# A helical minibinder for a methyl-accepting chemotaxis protein

The binder covered a long, largely hydrophobic stripe across the helices of a methyl-accepting chemotaxis protein from Gammaproteobacteria. Leucines, isoleucines and valines lined this surface, with polar and charged side chains among them. All structures and binding effects described here were predicted by computation, and none came from experiment.

Target sequence: MVATSNEVARSCSQAADSADNGQRQARTGQQQIDAAVSSVGRLSEEIGHSAEAMEQLEKDSNDIQSILGTIRSIAEQTNLLALNAAIEAARAGEQGRGFAVVADEVRALAKRTSDSTGEIDGLLGNLARRTHQMGKQMHASLEVSQKRWCQSMTPAQASA

Starting binder, 64 residues: SSFDYYIIILKLMLDEVEAQYEEVKAIEDDDDGDDDDIKKFIKNLKKMIKLIKKLIKKLEKLAD

Computed backbone of the complex, before any changes:
Amino acid sequence: MVATSNEVARSCSQAADSADNGQRQARTGQQQIDAAVSSVGRLSEEIGHSAEAMEQLEKDSNDIQSILGTIRSIAEQTNLLALNAAIEAARAGEQGRGFAVVADEVRALAKRTSDSTGEIDGLLGNLARRTHQMGKQMHASLEVSQKRWCQSMTPAQASA
Amino acid sequence: SSFDYYIIILKLMLDEVEAQYEEVKAIEDDDDGDDDDIKKFIKNLKKMIKLIKKLIKKLEKLAD
Repeated sequence: MVATSNEVARSCSQAADSADNGQRQARTGQQQIDAAVSSVGRLSEEIGHSAEAMEQLEKDSNDIQSILGTIRSIAEQTNLLALNAAIEAARAGEQGRGFAVVADEVRALAKRTSDSTGEIDGLLGNLARRTHQMGKQMHASLEVSQKRWCQSMTPAQASA
Repeated sequence: SSFDYYIIILKLMLDEVEAQYEEVKAIEDDDDGDDDDIKKFIKNLKKMIKLIKKLIKKLEKLAD
């Protein structure tokens, strides 16, 4: 009788210890979940800031490409004016030779300007396309992460 | 950065365009100003100088 009563008391104490350990494990698990939620929020904010930086970089690249286009247009106009000047200097004969040299130099400069701006335009065009694609990937990744987070947080229908 | 190389090229080009501008300007001053083609050359070179300077500034900002 007494030994049986002592066994029940010991079993109750062990059950209580097991319940306490389970509660501590649940609390630790909840803290880890809370930390993970906080980390996802900070990551989403950083992705958003990076996406804004990519949009600004793309805008700057496009602005520079516009300037390059204008320089190229002016260089082409200058090349045509230099050609006309060289033709008229050639018609003036010996006395027009010095003028023709200046016109040819301006024409050669216009050609080099157009070629150099074309190379820079290619570089910036590639940059603009890359930043656009990165911006799209950042927004898509953020949207998928938010969707999966909402799905994983769909609660069981049990009441508290 | 790759922008540094192009900035150097643009600065050299700016020097060349400025030199040509001064040469054409000297021809205009001696001619006493009645040739529309020379005035168009000067106008175009001035625009190129302004735009190349602006381009260098923007590229330096991006390289930063």

The binder laid two helices along the stripe. The first ran from target L123 past L109 to V102, and the second returned from target F99 past I74 to L57. Every mutation below was made in the binder, and each trial was built on and compared with the best design so far.

## Trial 1: L10N, Q20H, N44H

L10N, Q20H and N44H together gave a large predicted loss. In the first helix, binder L10 had rested on target I120, and Q20 had touched target L109 and hydrogen-bonded to E105. In the second, N44 had hydrogen-bonded to target T78 beside I74. The variant had no reliable pose, but a polar amide against I120 and rigid rings at the hydrogen-bonding sites were all plausible liabilities.

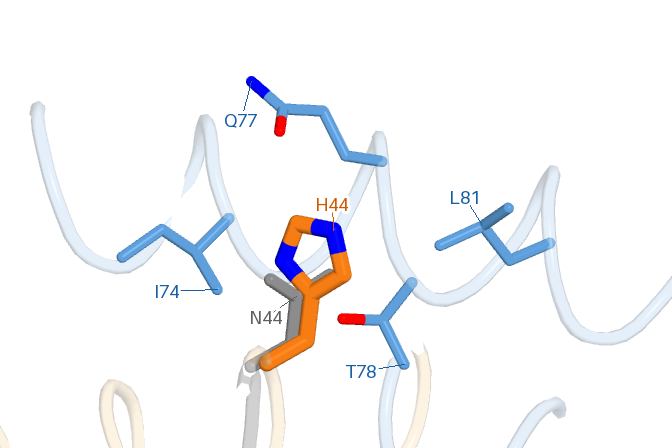
N44H is shown near target I74, Q77, T78 and L81, with the old side chain gray, the new one orange and target residues blue. Only one of the repeated predictions is pictured each time, with dashes for its possible hydrogen bonds; the text follows the consensus of the predictions, so the two can differ.

## Trial 2: E16I, Q20Y

The calculation strongly disfavored E16I with Q20Y. Isoleucine could not replace the salt bridge from binder E16 to target R112, and tyrosine may have been too bulky for the space Q20 occupied by target E105 and L109. The complex was too uncertain to test either idea.

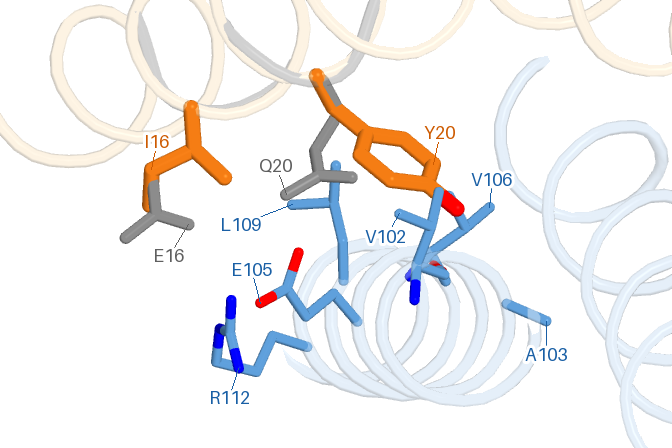
Q20Y and E16I are laid onto the earlier pose beside target E105, V106, L109 and R112.

## Trial 3: F3I, F41A, K58R

F3I, F41A and K58R were predicted to be harmful. Binder F3 had covered target L123 and L127, F41 had sat among target L81, A82, A85 and V106, and K58 had lain along target I64 and I67. No dependable pose emerged, although alanine at 41 would be expected to leave much of its hydrophobic site empty.

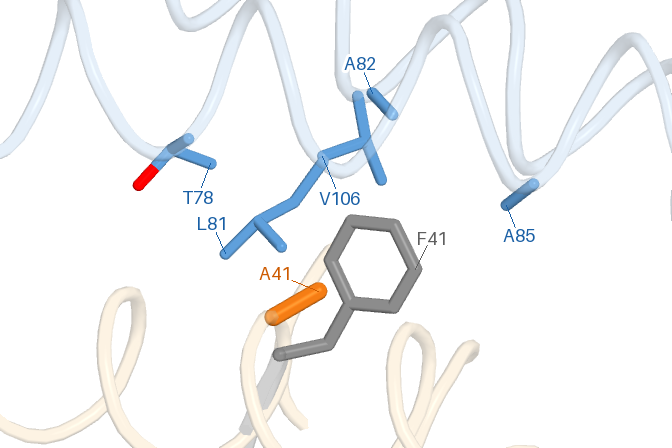
F41A is shown among target T78, L81, A82, A85 and V106.

## Trial 4: F41L, L51K, L55M

Predicted affinity fell sharply with F41L, L51K and L55M, and the binder could not be placed with confidence. Binder L51 had met target I67, T70 and I71, while L55 had met target I64 and L68. Since the other two mutations stayed hydrophobic, the lysine charge in this nonpolar stretch was the likeliest culprit.

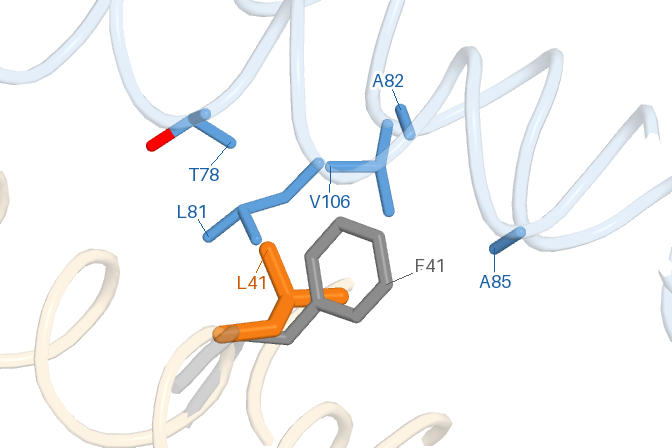
F41L is overlaid on the earlier pose near target L81, A82, A85 and V106.

## Trial 5: Y6R, V17I, D37N

Y6R, V17I and D37N produced a predicted gain and were carried forward. Binder R6 kept the tyrosine's contact with target I120 but lost L123. The larger I17 stayed on target L109, which binder E16 now also touched. D37 had sat near the like-charged target E88, whereas neutral N37 only grazed target L81. Relief of that repulsion may have helped, as may fuller coverage of L109.

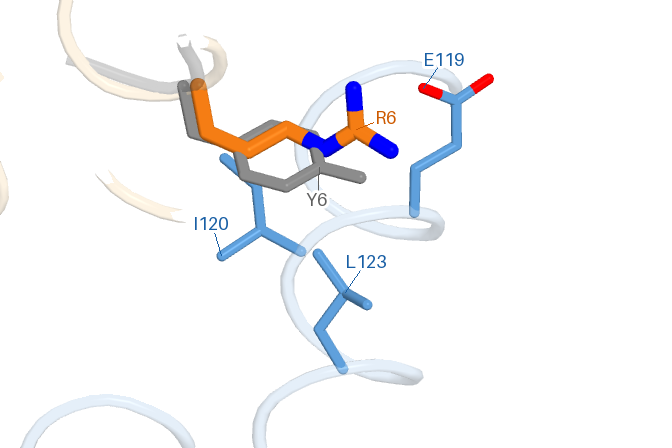
Y6R is shown beside target E119, I120 and L123.

## Trial 6: M13F, Q20N

M13F with Q20N was predicted to be strongly deleterious. Binder M13 had lain on target T113 and S116, but phenylalanine left S116 for L109 and R112 while keeping T113. Q20 had by now spanned target E105, V106 and L109, and the shorter asparagine reached only V106. Reach may therefore have mattered more than simply having an amide there.

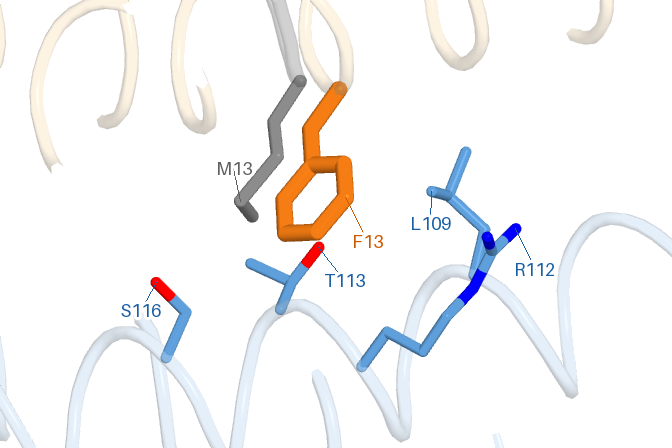
M13F is shown with target L109, R112, T113 and S116.

## Trial 7: F3M, Q20D, L59K

A large predicted loss followed F3M, Q20D and L59K. Binder F3 had been against target L124 and L127, and L59 against target I64. No trustworthy pose resulted, but two changes looked chemically awkward: aspartate brought a negative charge toward target E105, and lysine replaced a hydrophobic contact with a charged side chain.

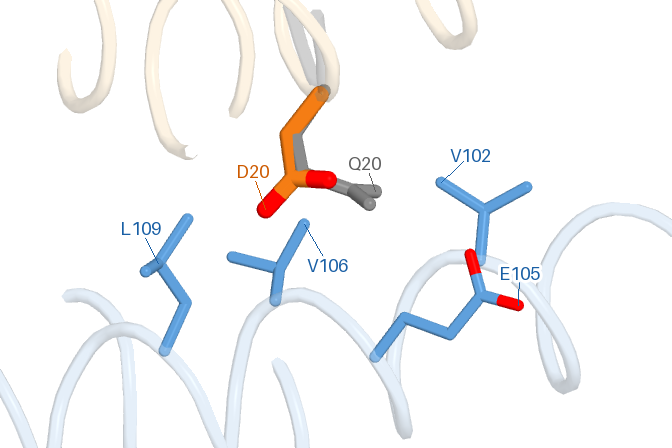
Q20D is laid onto the earlier pose near target V102, E105, V106 and L109.

## Trial 8: E16I, N37D

E16I and N37D were heavily disfavored by the calculation, which left the binding mode unresolved. Binder E16 had both touched target L109 and paired with R112. The variant gave up that salt bridge and restored the acid that had once sat near target E88, so both mutations may have worsened the electrostatics.

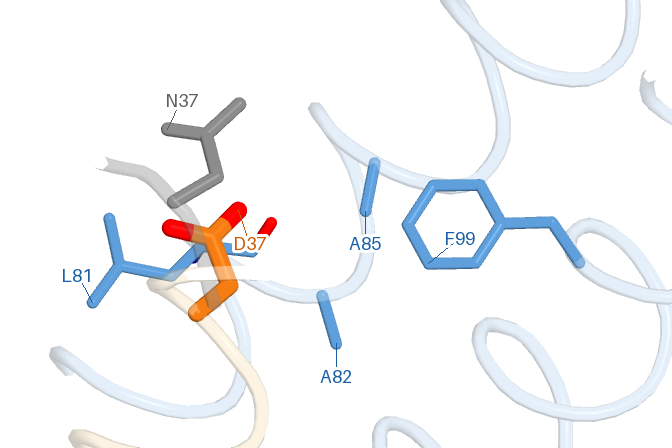
N37D is shown near target L81, A82, A85 and F99.

## Trial 9: M13T, K58Y, L62F

With M13T, K58Y and L62F, predicted affinity dropped steeply. Binder T13 traded packing on target T113 and S116 for a hydrogen bond to R112. Y58 stayed on target I64 and I67, and F62 spread beyond target I64 and L127 to L57, D60, S61 and L124.

Toward the other end, binder I27 lost target V102 and binder K40 lost target L81. The aromatic rings may have shifted the binder, though the contacts alone did not explain so large a loss.

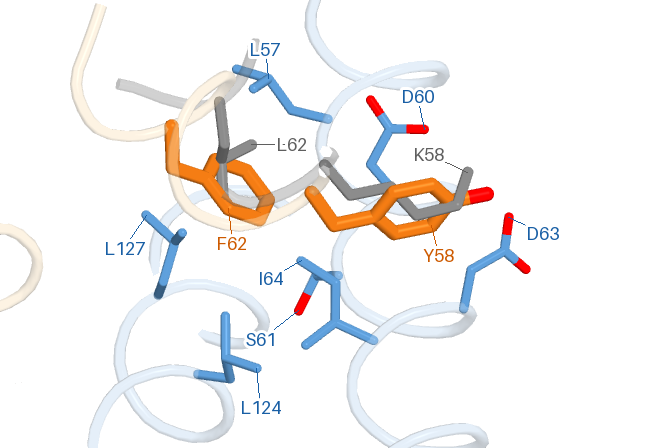
L62F and K58Y are shown near target L57, D60, I64, L124 and L127.

## Trial 10: N37K, N44Q, L62V

N37K, N44Q and L62V were predicted to be very harmful. Binder N37 had only brushed target L81. Lengthening N44 may have spoiled its hydrogen bond to target T78, and shortening L62 may have withdrawn it from target I64 and L127. The pose was too uncertain to confirm either.

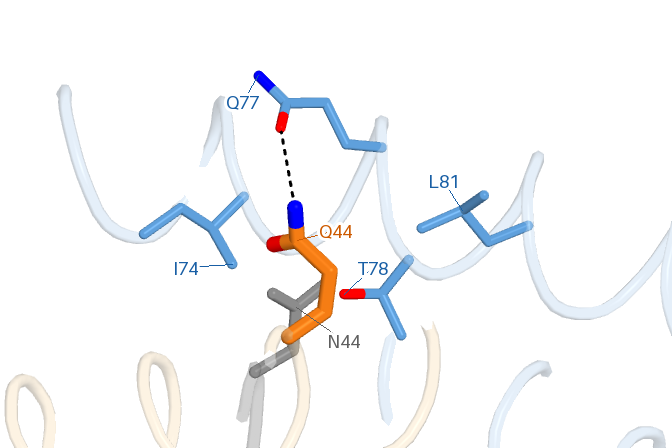
N44Q is shown beside target I74, Q77, T78 and L81.

## Trial 11: V24M, N37F, L59I

The combination V24M, N37F and L59I brought a large predicted loss and no credible pose. Binder V24 had touched target V102, and L59 target I64. Both sites stayed hydrophobic, so shape may have been at issue, or the ring at 37 may have crowded the edge by target L81.

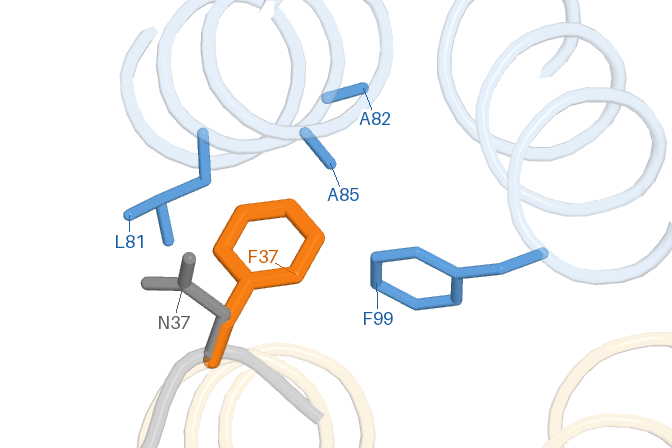
N37F is shown near target L81, A82, A85 and F99.

## Trial 12: E23R, I38V, L59A

The calculation came out strongly against E23R, I38V and L59A. Binder E23 had sat near target E105, so arginine looked electrostatically suitable. However, trimming I38 on target F99 and L59 on target I64 removed hydrophobic bulk at both ends of the second helix. That may have outweighed any benefit, though no reliable pose was available to show it.

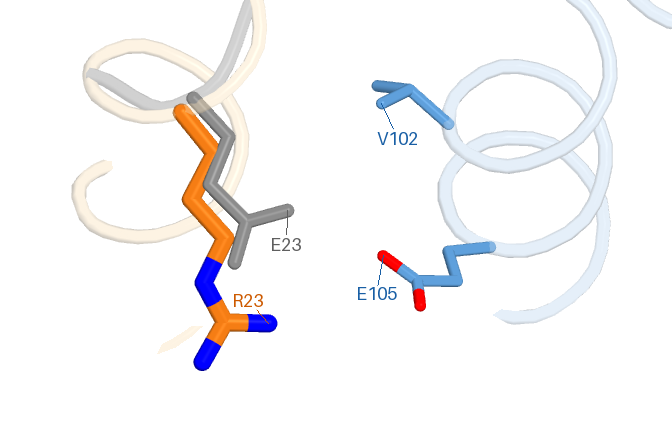
E23R is overlaid on the earlier pose beside target V102 and E105.

## Trial 13: K40I, N44M

Predicted affinity fell with K40I and N44M. Binder I40 touched target L81 as lysine had. M44 kept target I74 and reached Q77 but lost the hydrogen bond to T78. Elsewhere, binder I52 gained target I71 and F41 lost target A85. The extra hydrophobicity apparently did not make up for the missing polar contact.

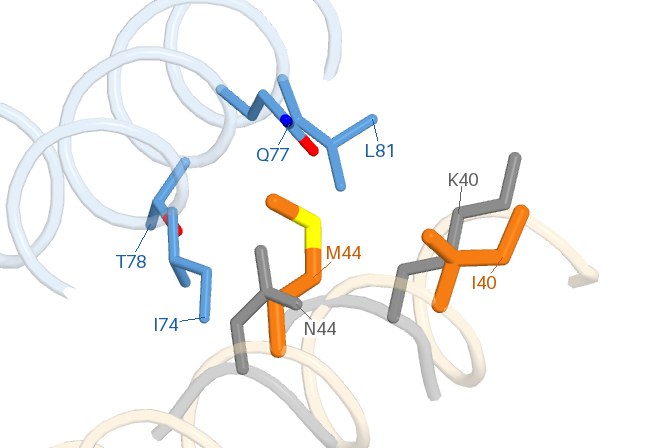
N44M and K40I are shown with target I74, Q77, T78 and L81.

## Trial 14: F41M, K54L, L55Y

F41M, K54L and L55Y were predicted to be highly deleterious. Binder F41 had filled a site bounded by target T78, L81, A82, A85, F99, A103 and V106. K54 had lain on target I67, and L55 on target L68 and I71. Tyrosine may have been too large or polar at 55, but without a believable pose the cause stayed open.

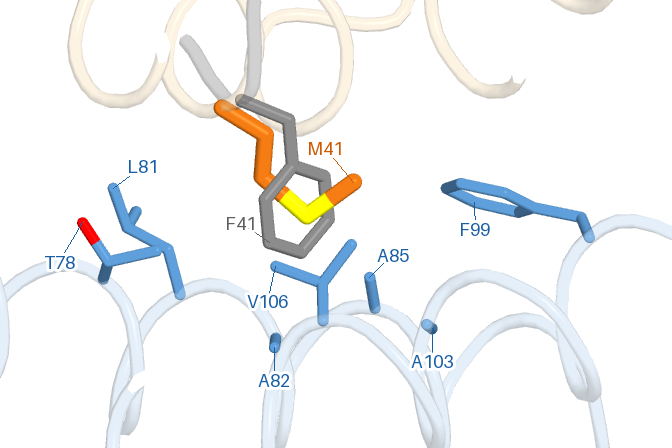
F41M is shown among target T78, L81, A82, A85, F99, A103 and V106.

## Trial 15: F41I, M48L

F41I with M48L was predicted to be beneficial, and the pair joined the best design so far. Binder I41 had a smaller footprint than phenylalanine, keeping target L81, A82 and V106. L48 retained target I74 and exchanged T113 for the more hydrophobic I71, while binder E16 lost target L109. The compact, branched side chains may have seated the helix better. Leucine and methionine at 41 had accompanied predicted losses, but alongside other mutations, so isoleucine could not be singled out.

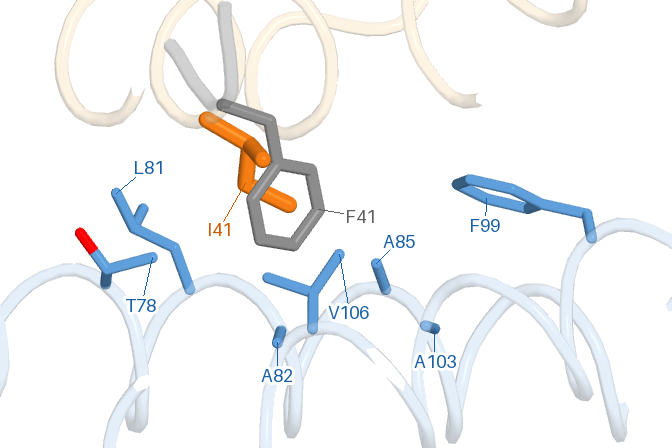
F41I is shown in the site formed by target T78, L81, A82, A85, F99, A103 and V106.

## Trial 16: S2D, L12F, I17V

Predicted affinity fell markedly after S2D, L12F and I17V, and the binder's placement became uncertain. Binder S2 had only skimmed target L123, and L12 had made no lasting target contact. Valine at 17 offered less surface to target L109, but the starting design had tolerated it, so the contacts did not account for the size of the loss.

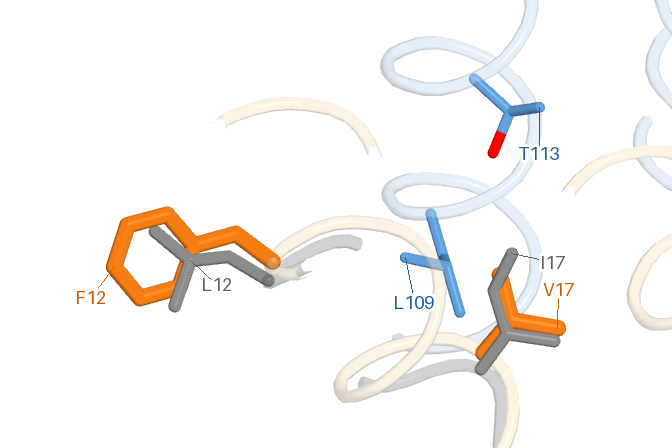
I17V and L12F are laid onto the earlier pose near target L109 and T113.

## Trial 17: K40I, K58F

K40I and K58F were disfavored by the calculation. Binder I40 remained on target L81, and F58 on target I64 and I67. Nearby, binder L62 replaced L59 against target I64, while E16 regained target L109 and Q20 hydrogen-bonded to target E105. These contacts offered no clear explanation, although the lysines' hydrocarbon stems may already have supplied enough packing.

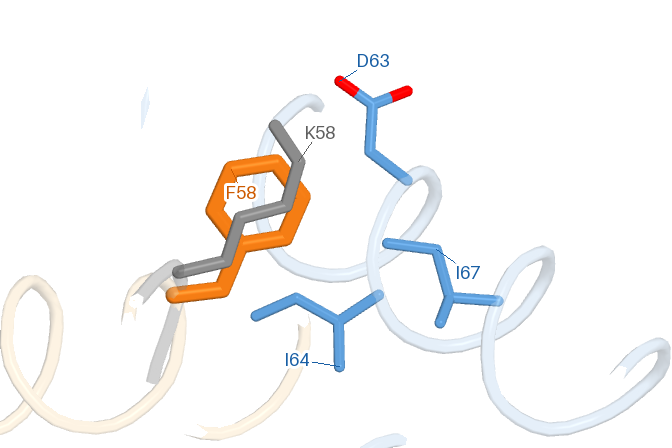
K58F is shown beside target D63, I64 and I67.

## Trial 18: E23R, D35S, K58I

Predicted affinity rose with E23R, D35S and K58I, and all three were kept. Binder R23 turned a like-charge encounter with target E105 into a salt bridge. In the loop, S35 replaced another such encounter, with target E88, by a hydrogen bond. I58 kept target I64 and released I67, which binder L51 picked up, while binder R6 gained target L124 and lost a salt bridge to E119. Better charge matching was a plausible reason for the gain, and it suggested that the other mutations in trial 12 had caused that loss.

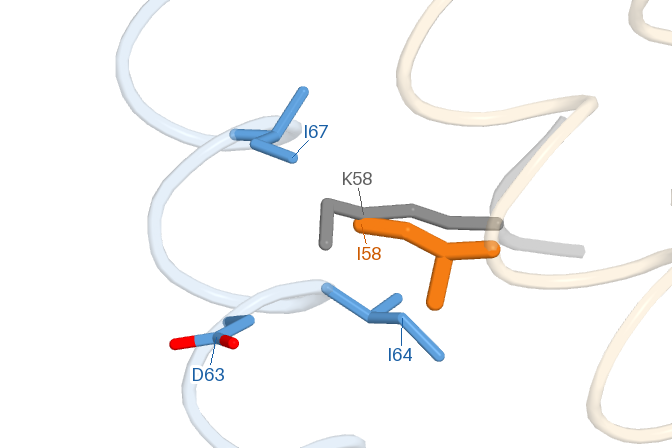
K58I is shown beside target D63, I64 and I67.

## The final design

The best design overall came from trial 18 and carried Y6R, V17I, E23R, D35S, D37N, F41I, M48L and K58I. It showed a large predicted gain over the start, with a confidently modelled interface.

Final sequence: SSFDYRIIILKLMLDEIEAQYERVKAIEDDDDGDSDNIKKIIKNLKKLIKLIKKLIKILEKLAD

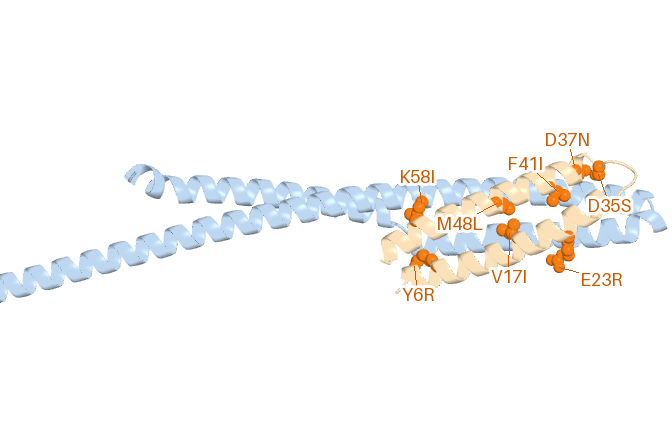
The final complex is shown with the target pale blue, the binder pale orange and side chains that differ from the start as orange spheres.

## What this target wants from a binder

No mutation was tested alone, so these preferences were inferred from combinations. Along the stripe, the predictions favored aliphatic side chains. In the first helix, binder L10 covered target I120, M13 covered target T113 and S116, and I17 covered target L109. In the second, I41 sat against target L81, A82 and V106, while L48, L51, L55, I58 and L59 followed the target ridge from I74 to I64. Binder I38 and L62 closed the ends on target F99 and L57.

The polar sites favored matched partners: binder E16 for target R112, R23 for target E105, and small neutral S35 and N37 for target E88. Every variant that replaced binder Q20, which reached across target E105, V106 and L109, or N44, which hydrogen-bonded to target Q77 and T78, gave a predicted loss.

The predictions argued against acids facing target E88 or E105, lysine at binder 51 or 59, and new aromatic rings at binder 13, 20, 37, 55, 58 or 62. They favored close-fitting hydrophobic side chains flanked by complementary polar ones, rather than added bulk.